# Fitting a minibinder to a charged protein sheet

How can a small helical protein grip a surface that mixes oily side chains with charged ones? Burying the former is favourable, while burying the latter means stripping away water. A sheet on a bacterial DUF4911 domain-containing protein, our target, poses this problem.

Target sequence: MSIMRSDVLYLRLARAEVAFFRFLLEACDGLAMFTSLGADQAGREVLCLRFAPGARAEVLRMLDGCAPNCTPKVLA

Starting binder: PSKIERFIEENLEEFVERMRGYSDMPFEEALERLLIYVFKKYQRETGEDISDEDVLLALSLISEAAEEVEEELANQ

Computed backbone of the complex, before any changes:
Amino acid sequence: MSIMRSDVLYLRLARAEVAFFRFLLEACDGLAMFTSLGADQAGREVLCLRFAPGARAEVLRMLDGCAPNCTPKVLA
Amino acid sequence: PSKIERFIEENLEEFVERMRGYSDMPFEEALERLLIYVFKKYQRETGEDISDEDVLLALSLISEAAEEVEEELANQ
């Protein structure tokens, strides 16, 4: 069994909000990074957000602080 | 079974083989690369959206297959 080196969250986010979210993460100096896994019929994207295990609380605070500018839905 | 479940099962051998090719990286990184491939192939070949349910089903099925590959390689 491999030792985990990252923690992850899977988010649903409107496509229009993804640009804001990318800008926000770039401003956070390496807190997390994401990759798009695709979109639904309404154009809402699914993101895989990766971060260091110790950063989970800070990432969750960042996600809470996005409202109302964006409203990511945490899937898992 | 849902459309994405059938798609994954129809292509499972390919996905397992691809996961074996990622054996030189941490498990969560390999899983992310595999999920990206799975969703891109799904959208390209079927034209379907990726619903929240599809994400959860794909995570469950692909994670299970990836764990079996990791276990198989650890026994070599």

No experiment stands behind these structures or binding outcomes; both are computed. Each trial is compared with the parent, the best design so far. Substituted residues belong to the binder, and the partners they touch belong to the target.

## Trial 1

Problem: Consider aspartate in place of Glu29, which grazes target Arg50, and valine in place of Leu59, which rests on target Tyr10. Worth it?

Solution: Probably, yes. A large gain in binding is predicted, and this becomes the parent. Asp29 forms a salt bridge with Arg50, while Val59 keeps the Tyr10 contact. Binder Phe27 and Leu35 now reach target Arg5 and Leu37, respectively. Charge pairing and closer seating may both help, but neither substitution is tested alone.

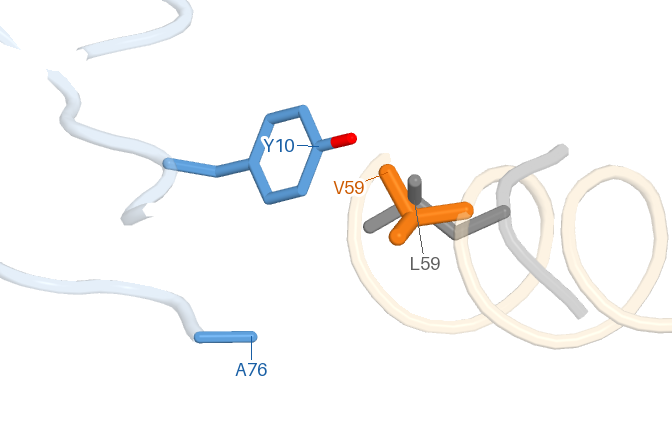
Valine (new, orange) in place of Leu59 (old, gray), with target Tyr10 and Ala76 (blue). These views use one predicted model apiece and draw its polar contacts as dashes; the text goes by what most predictions agree on, which may be fewer bonds.

## Trial 2

Problem: The backbone of Ile50, in the binder's loop, hydrogen-bonds to target Arg12, and Glu70 pairs with target Arg5. Does leucine in place of Ile50, with aspartate in place of Glu70, favour binding or disfavour it?

Solution: Favours it, by prediction, and both are carried forward. The same interactions persist, so the contacts do not explain the gain.

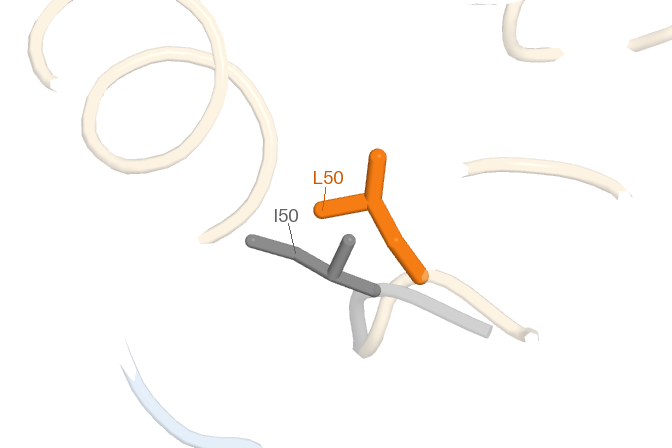
Leucine in place of Ile50, with no target residue close enough to draw.

## Trial 3

Problem: Glu67, in helix 3, forms a salt bridge with target Arg5. Would proline in its place strengthen the grip?

Solution: No, the predicted grip weakens. Pro67 has no steady partner, and binder Leu35 leaves target Tyr10. Proline removes the charge and probably distorts the helix.

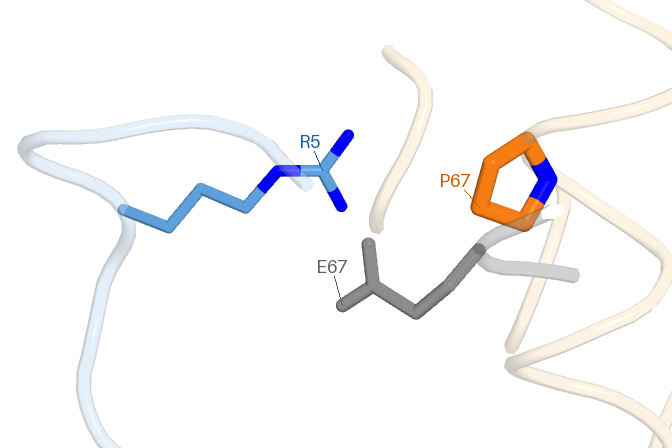
Proline in place of Glu67, with target Arg5.

## Trial 4

Problem: Loop residue Asp49 lies against target Gln41, hydrogen-bonding to its backbone, and against the similarly charged Asp40. Is the variant with histidine in place of Asp49 a stronger binder?

Solution: No, it is predicted to be much weaker. His49 touches both neighbours but loses the hydrogen bond, and binder Gln43 loses its own to the backbone of target Ala39. These bonds seem to outweigh any relief from repulsion.

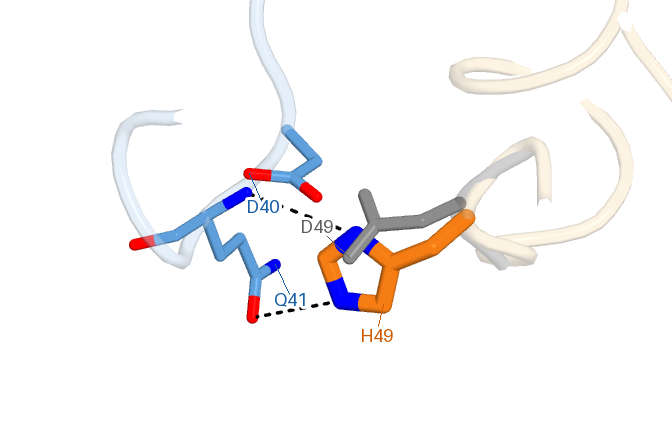
Histidine in place of Asp49, with target Asp40 and Gln41.

## Trial 5

Problem: Ile36, in helix 2, leans on target Leu37. Would threonine in place of Ile36, with glutamine in place of the loop's Asp49, be a step backward?

Solution: Yes, predicted binding worsens greatly, and no reliable bound arrangement emerges. Lost hydrophobic packing or a disturbed loop could be responsible.

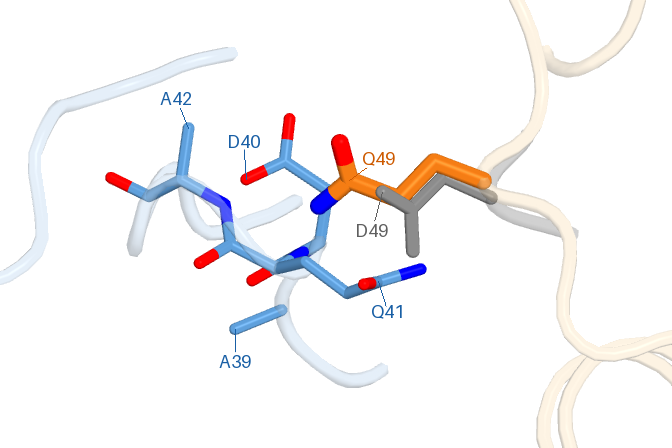
Glutamine in place of Asp49, overlaid on the parent's pose, with target Ala39, Asp40 and Gln41.

## Trial 6

Problem: Consider tryptophan in place of Leu35, which nestles against target Tyr10 and Leu37. Worth it?

Solution: Probably not; binding is predicted to fall sharply. Trp35 keeps both partners, while binder Glu28 loses its packing against target Ser6. The bulky ring may shift helix 2.

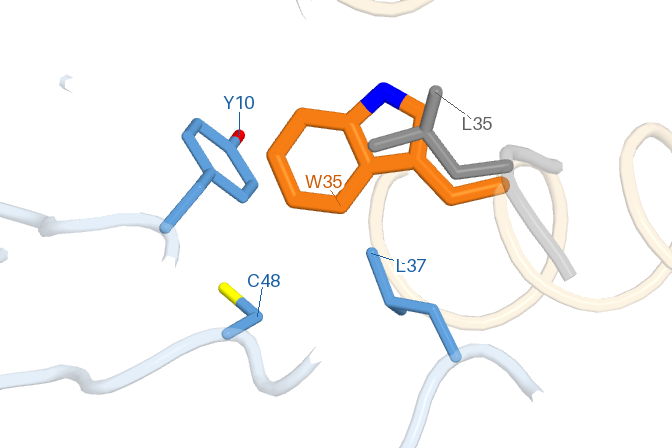
Tryptophan in place of Leu35, with target Tyr10, Leu37 and Cys48.

## Trial 7

Problem: Asp52, in helix 3, forms salt bridges with target Arg12 and Lys73 and touches Leu75. Does isoleucine in its place favour binding or disfavour it?

Solution: Strongly disfavours it in the prediction, which cannot place the binder reliably. Isoleucine presumably leaves those positive charges without a partner.

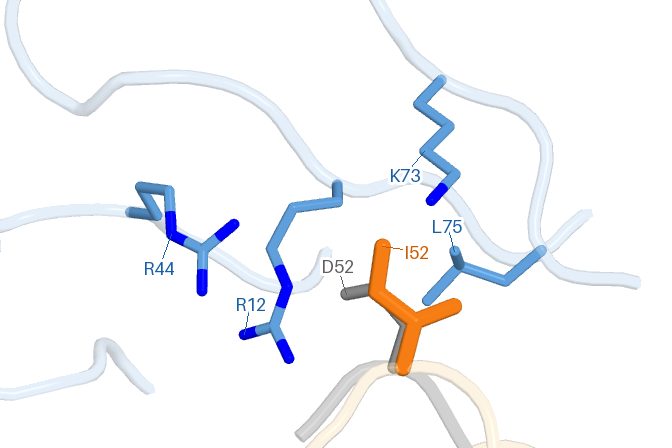
Isoleucine in place of Asp52, overlaid on the parent's pose, with target Arg12, Arg44, Lys73 and Leu75.

## Trial 8

Problem: Phe27 rests on target Arg5, and Leu35 on target Tyr10 and Leu37. Would aspartate in place of Phe27 and phenylalanine in place of Leu35 strengthen the grip?

Solution: No, the modelled grip is far weaker. Asp27 finds no lasting contact, Phe35 misses Tyr10, and binder Glu67 loses its bridge to Arg5. Binder Glu28 gains a bridge to target Arg50, apparently too little compensation.

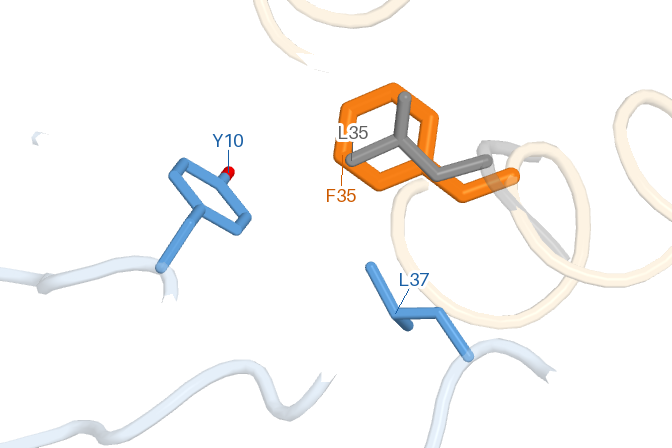
Phenylalanine in place of Leu35, with target Tyr10 and Leu37.

## Trial 9

Problem: Gln43 and Asp49 hydrogen-bond to the target backbone at Ala39 and Gln41, respectively. Is a variant with lysine in place of Gln43 and asparagine in place of Asp49 a stronger binder?

Solution: No, far weaker binding is predicted, with the binder's position uncertain. Disrupting either backbone bond might account for it.

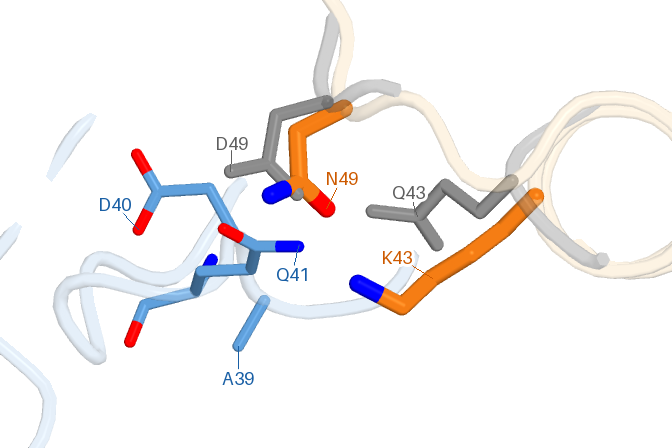
Lysine in place of Gln43 and asparagine in place of Asp49, with target Ala39, Asp40 and Gln41.

## Trial 10

Problem: Glu28 touches target Arg5, Ser6 and Arg50, while Val55 meets target Val46 and Leu75. Would serine in place of Glu28 and tryptophan in place of Val55 be a step backward?

Solution: Yes, computed binding worsens greatly. Ser28 only brushes Arg50, Trp55 trades Leu75 for Leu37, and binder Leu50 loses its bond to target Arg12. Serine may be too short, tryptophan too large, or both.

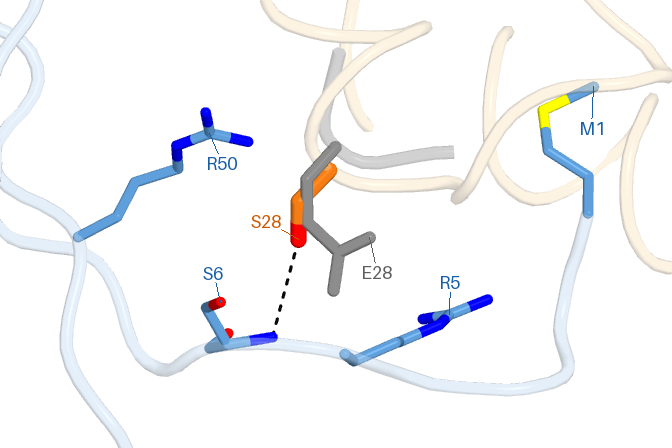
Serine in place of Glu28, with target Arg5, Ser6 and Arg50.

## Trial 11

Problem: Consider valine in place of Leu56, which lies in helix 3 against target Leu75 and Ala76. Worth it?

Solution: Probably, yes. A gain is predicted, and this becomes the parent. Val56 touches only Leu75, while binder Glu32 gains packing against target Thr35. A smaller side chain may let the helices settle better.

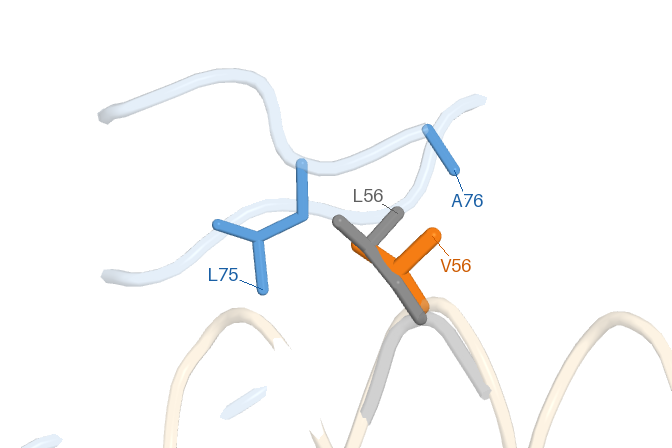
Valine in place of Leu56, with target Leu75 and Ala76.

## Trial 12

Problem: Phe39 covers target Leu37, and Asp49 bonds to target Gln41. Does valine in place of Phe39, with threonine in place of Asp49, favour binding or disfavour it?

Solution: Disfavours it heavily, by prediction. Val39 scarcely reaches Leu37, Thr49 touches only Asp40, and binder Gln43 releases target Ala39. Losses in both packing and hydrogen bonding probably contribute.

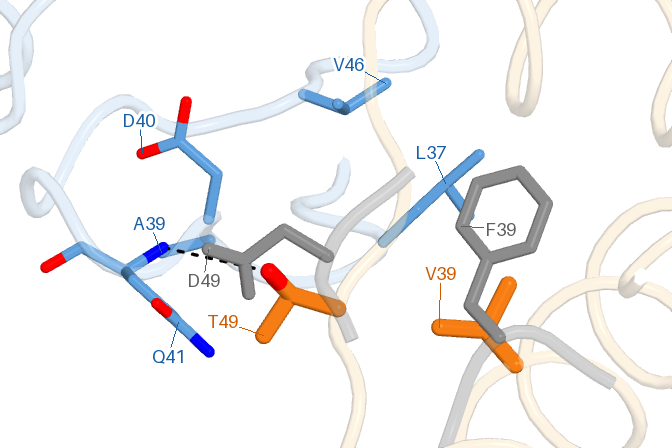
Valine in place of Phe39 and threonine in place of Asp49, with target Leu37, Asp40 and Gln41.

## Trial 13

Problem: Leu35 and Val59 both touch target Tyr10. Would tyrosine in place of Leu35 and leucine in place of Val59 strengthen the grip?

Solution: No, the expected grip weakens. Both still touch Tyr10, and Tyr35 adds a hydrogen bond to it, but binder Gln43 loses its bond to target Ala39. Extra bulk may alter the seating.

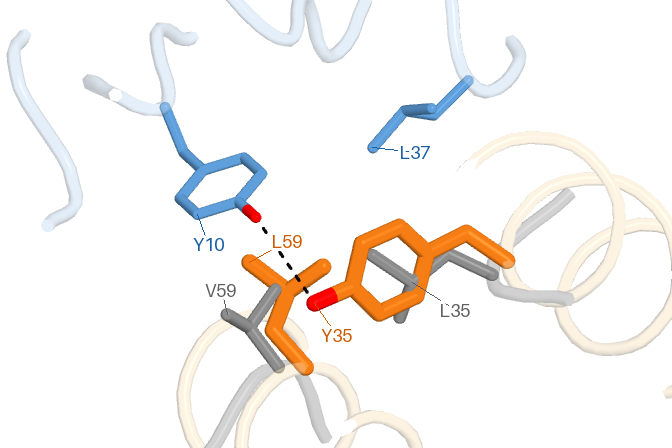
Tyrosine in place of Leu35 and leucine in place of Val59, with target Tyr10 and Leu37.

## Trial 14

Problem: Glu32 hydrogen-bonds to target Thr35, touches Cys48 and pairs with Arg50; Asp49 holds target Gln41. Do aspartate in place of Glu32 and glutamate in place of Asp49 make a stronger binder?

Solution: No, a weaker one is predicted. Both retain their polar bonds, but Asp32 no longer packs against Cys48 or Arg50, and binder Asp29 loses its bridge to Arg50. Length seems to matter even when charge is preserved.

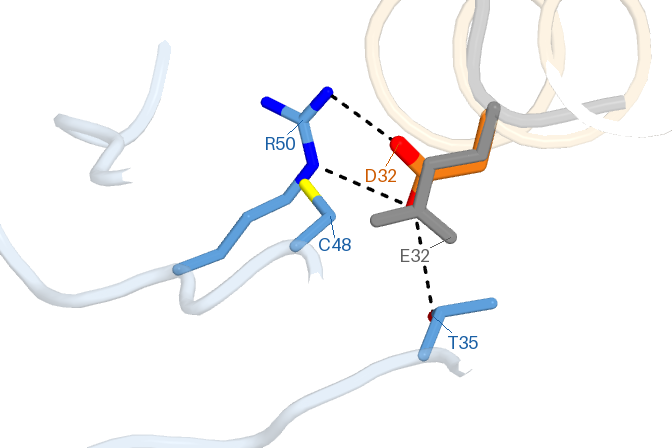
Aspartate in place of Glu32, with target Thr35, Cys48 and Arg50.

## Trial 15

Problem: Asp52 now pairs with target Arg12, Arg44 and Lys73, and Val59 meets target Tyr10. Would tyrosine in place of each be a step backward?

Solution: Yes, a long one in predicted binding, leaving no trustworthy bound structure. Lost charge pairing is a plausible cause, as is crowding at Tyr10.

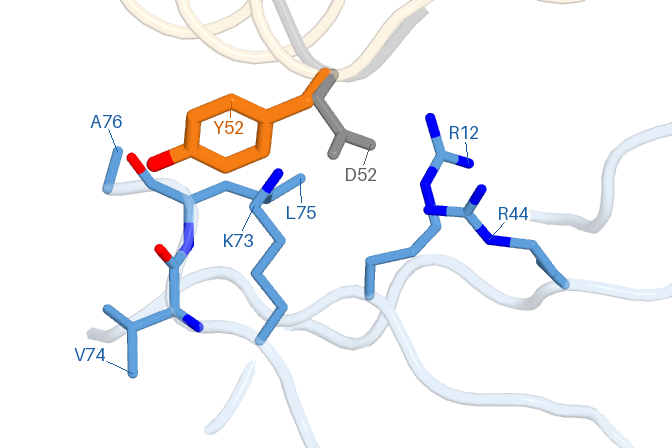
Tyrosine in place of Asp52, overlaid on the parent's pose, with target Arg12, Arg44 and Lys73.

## Trial 16

Problem: Consider lysine in place of Glu32, a partner of target Arg50, and valine in place of Phe39, which covers target Leu37. Worth it?

Solution: Probably not; binding is predicted to fall steeply. Lys32 still bonds to Thr35 but puts a positive charge beside Arg50, and Val39 hardly meets Leu37. Repulsion likely compounds poor packing.

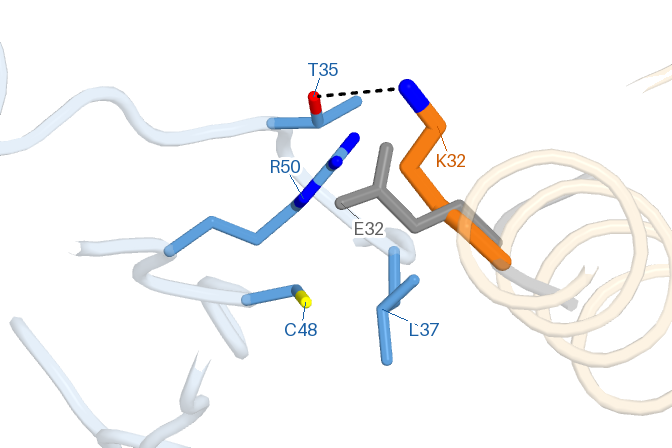
Lysine in place of Glu32, with target Thr35, Leu37, Cys48 and Arg50.

## Trial 17

Problem: Glu32 and Asp52 both pair with positive target residues. Does histidine in place of Glu32, with phenylalanine in place of Asp52, favour binding or disfavour it?

Solution: Greatly disfavours it, as computed, and the binder's placement is unresolved. Presumably neither ring can stand in for an acid's salt bridges.

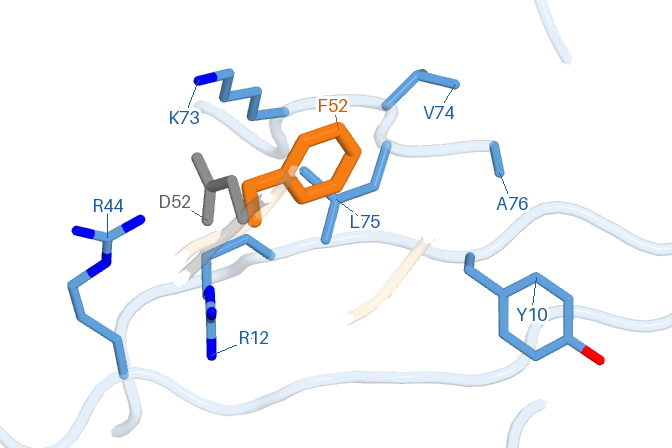
Phenylalanine in place of Asp52, overlaid on the parent's pose, with target Arg12, Arg44 and Lys73.

## Trial 18

Problem: Glu28 bonds to the backbone of target Ser6, and Asp52 engages the positive cluster around target Arg12. Would glutamine in place of Glu28 and serine in place of Asp52 strengthen the grip?

Solution: No, the predicted grip weakens severely, with no dependable complex to inspect. Both replacements are polar but neutral, suggesting that polarity alone is insufficient at one or both positions.

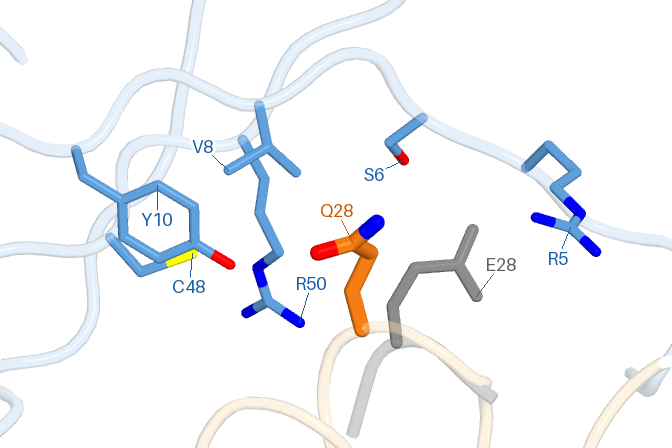
Glutamine in place of Glu28, with target Arg5, Ser6 and Arg50.

## Trial 19

Problem: Is a variant with methionine in place of both Leu35 and Val59, the pair against target Tyr10, a stronger binder?

Solution: No, it is modelled as much weaker. Met59 keeps Tyr10, but Met35 touches only Leu37. Flexible chains may fit here less snugly than branched ones.

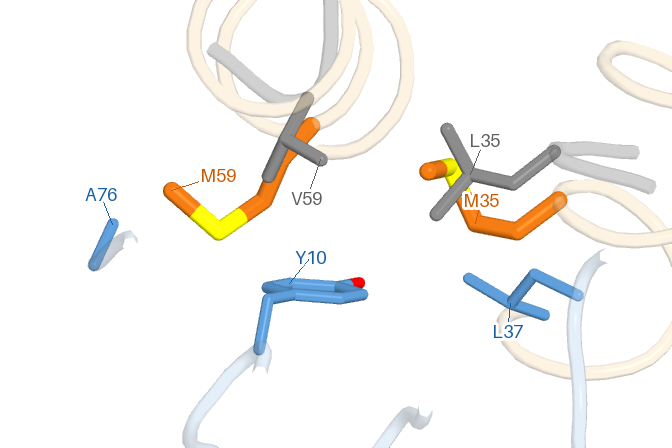
Methionine in place of Leu35 and Val59, with target Tyr10, Leu37 and Ala76.

## What this target wants

The best design comes from trial 11 and is predicted to bind far better than the start. It carries Asp29, Leu50, Val56, Val59 and Asp70.

Final binder: PSKIERFIEENLEEFVERMRGYSDMPFEDALERLLIYVFKKYQRETGEDLSDEDVVLAVSLISEAAEEVDEELANQ

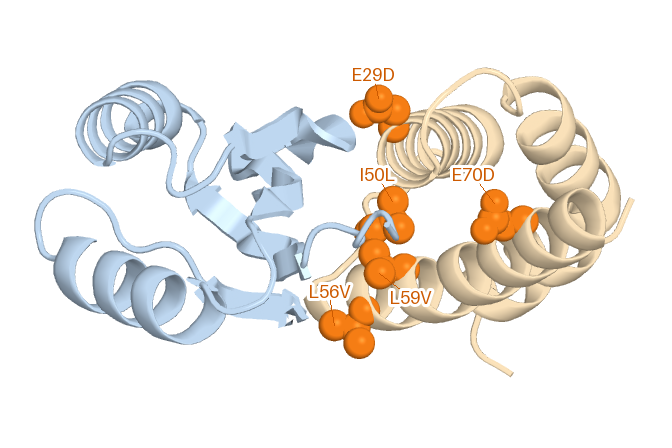
The final complex, with the target pale blue, the binder pale orange and side chains that differ from the start as orange spheres.

The predictions favour binder acids facing the target's positive charges: Asp52 at Arg12, Arg44 and Lys73; Asp29 and Glu32 at Arg50; Glu67 and Asp70 at Arg5. They also favour keeping the hydrogen bonds from binder Glu28, Gln43 and Asp49 to the target backbone. Every variant replacing Asp49 fares worse, despite the nearby target Asp40.

On the oily patch, they favour binder Leu35, Ile36 and Phe39 over target Leu37, with compact valines at binder positions 55, 56 and 59 along target Val46, Leu75 and Tyr10.

They disfavour removing the charge at binder position 52, an aromatic ring at 35 and proline at 67. Paired substitutions also warn, less specifically, against a shorter or positive residue at 32, a small one at 39 and extra bulk at 55 or 59.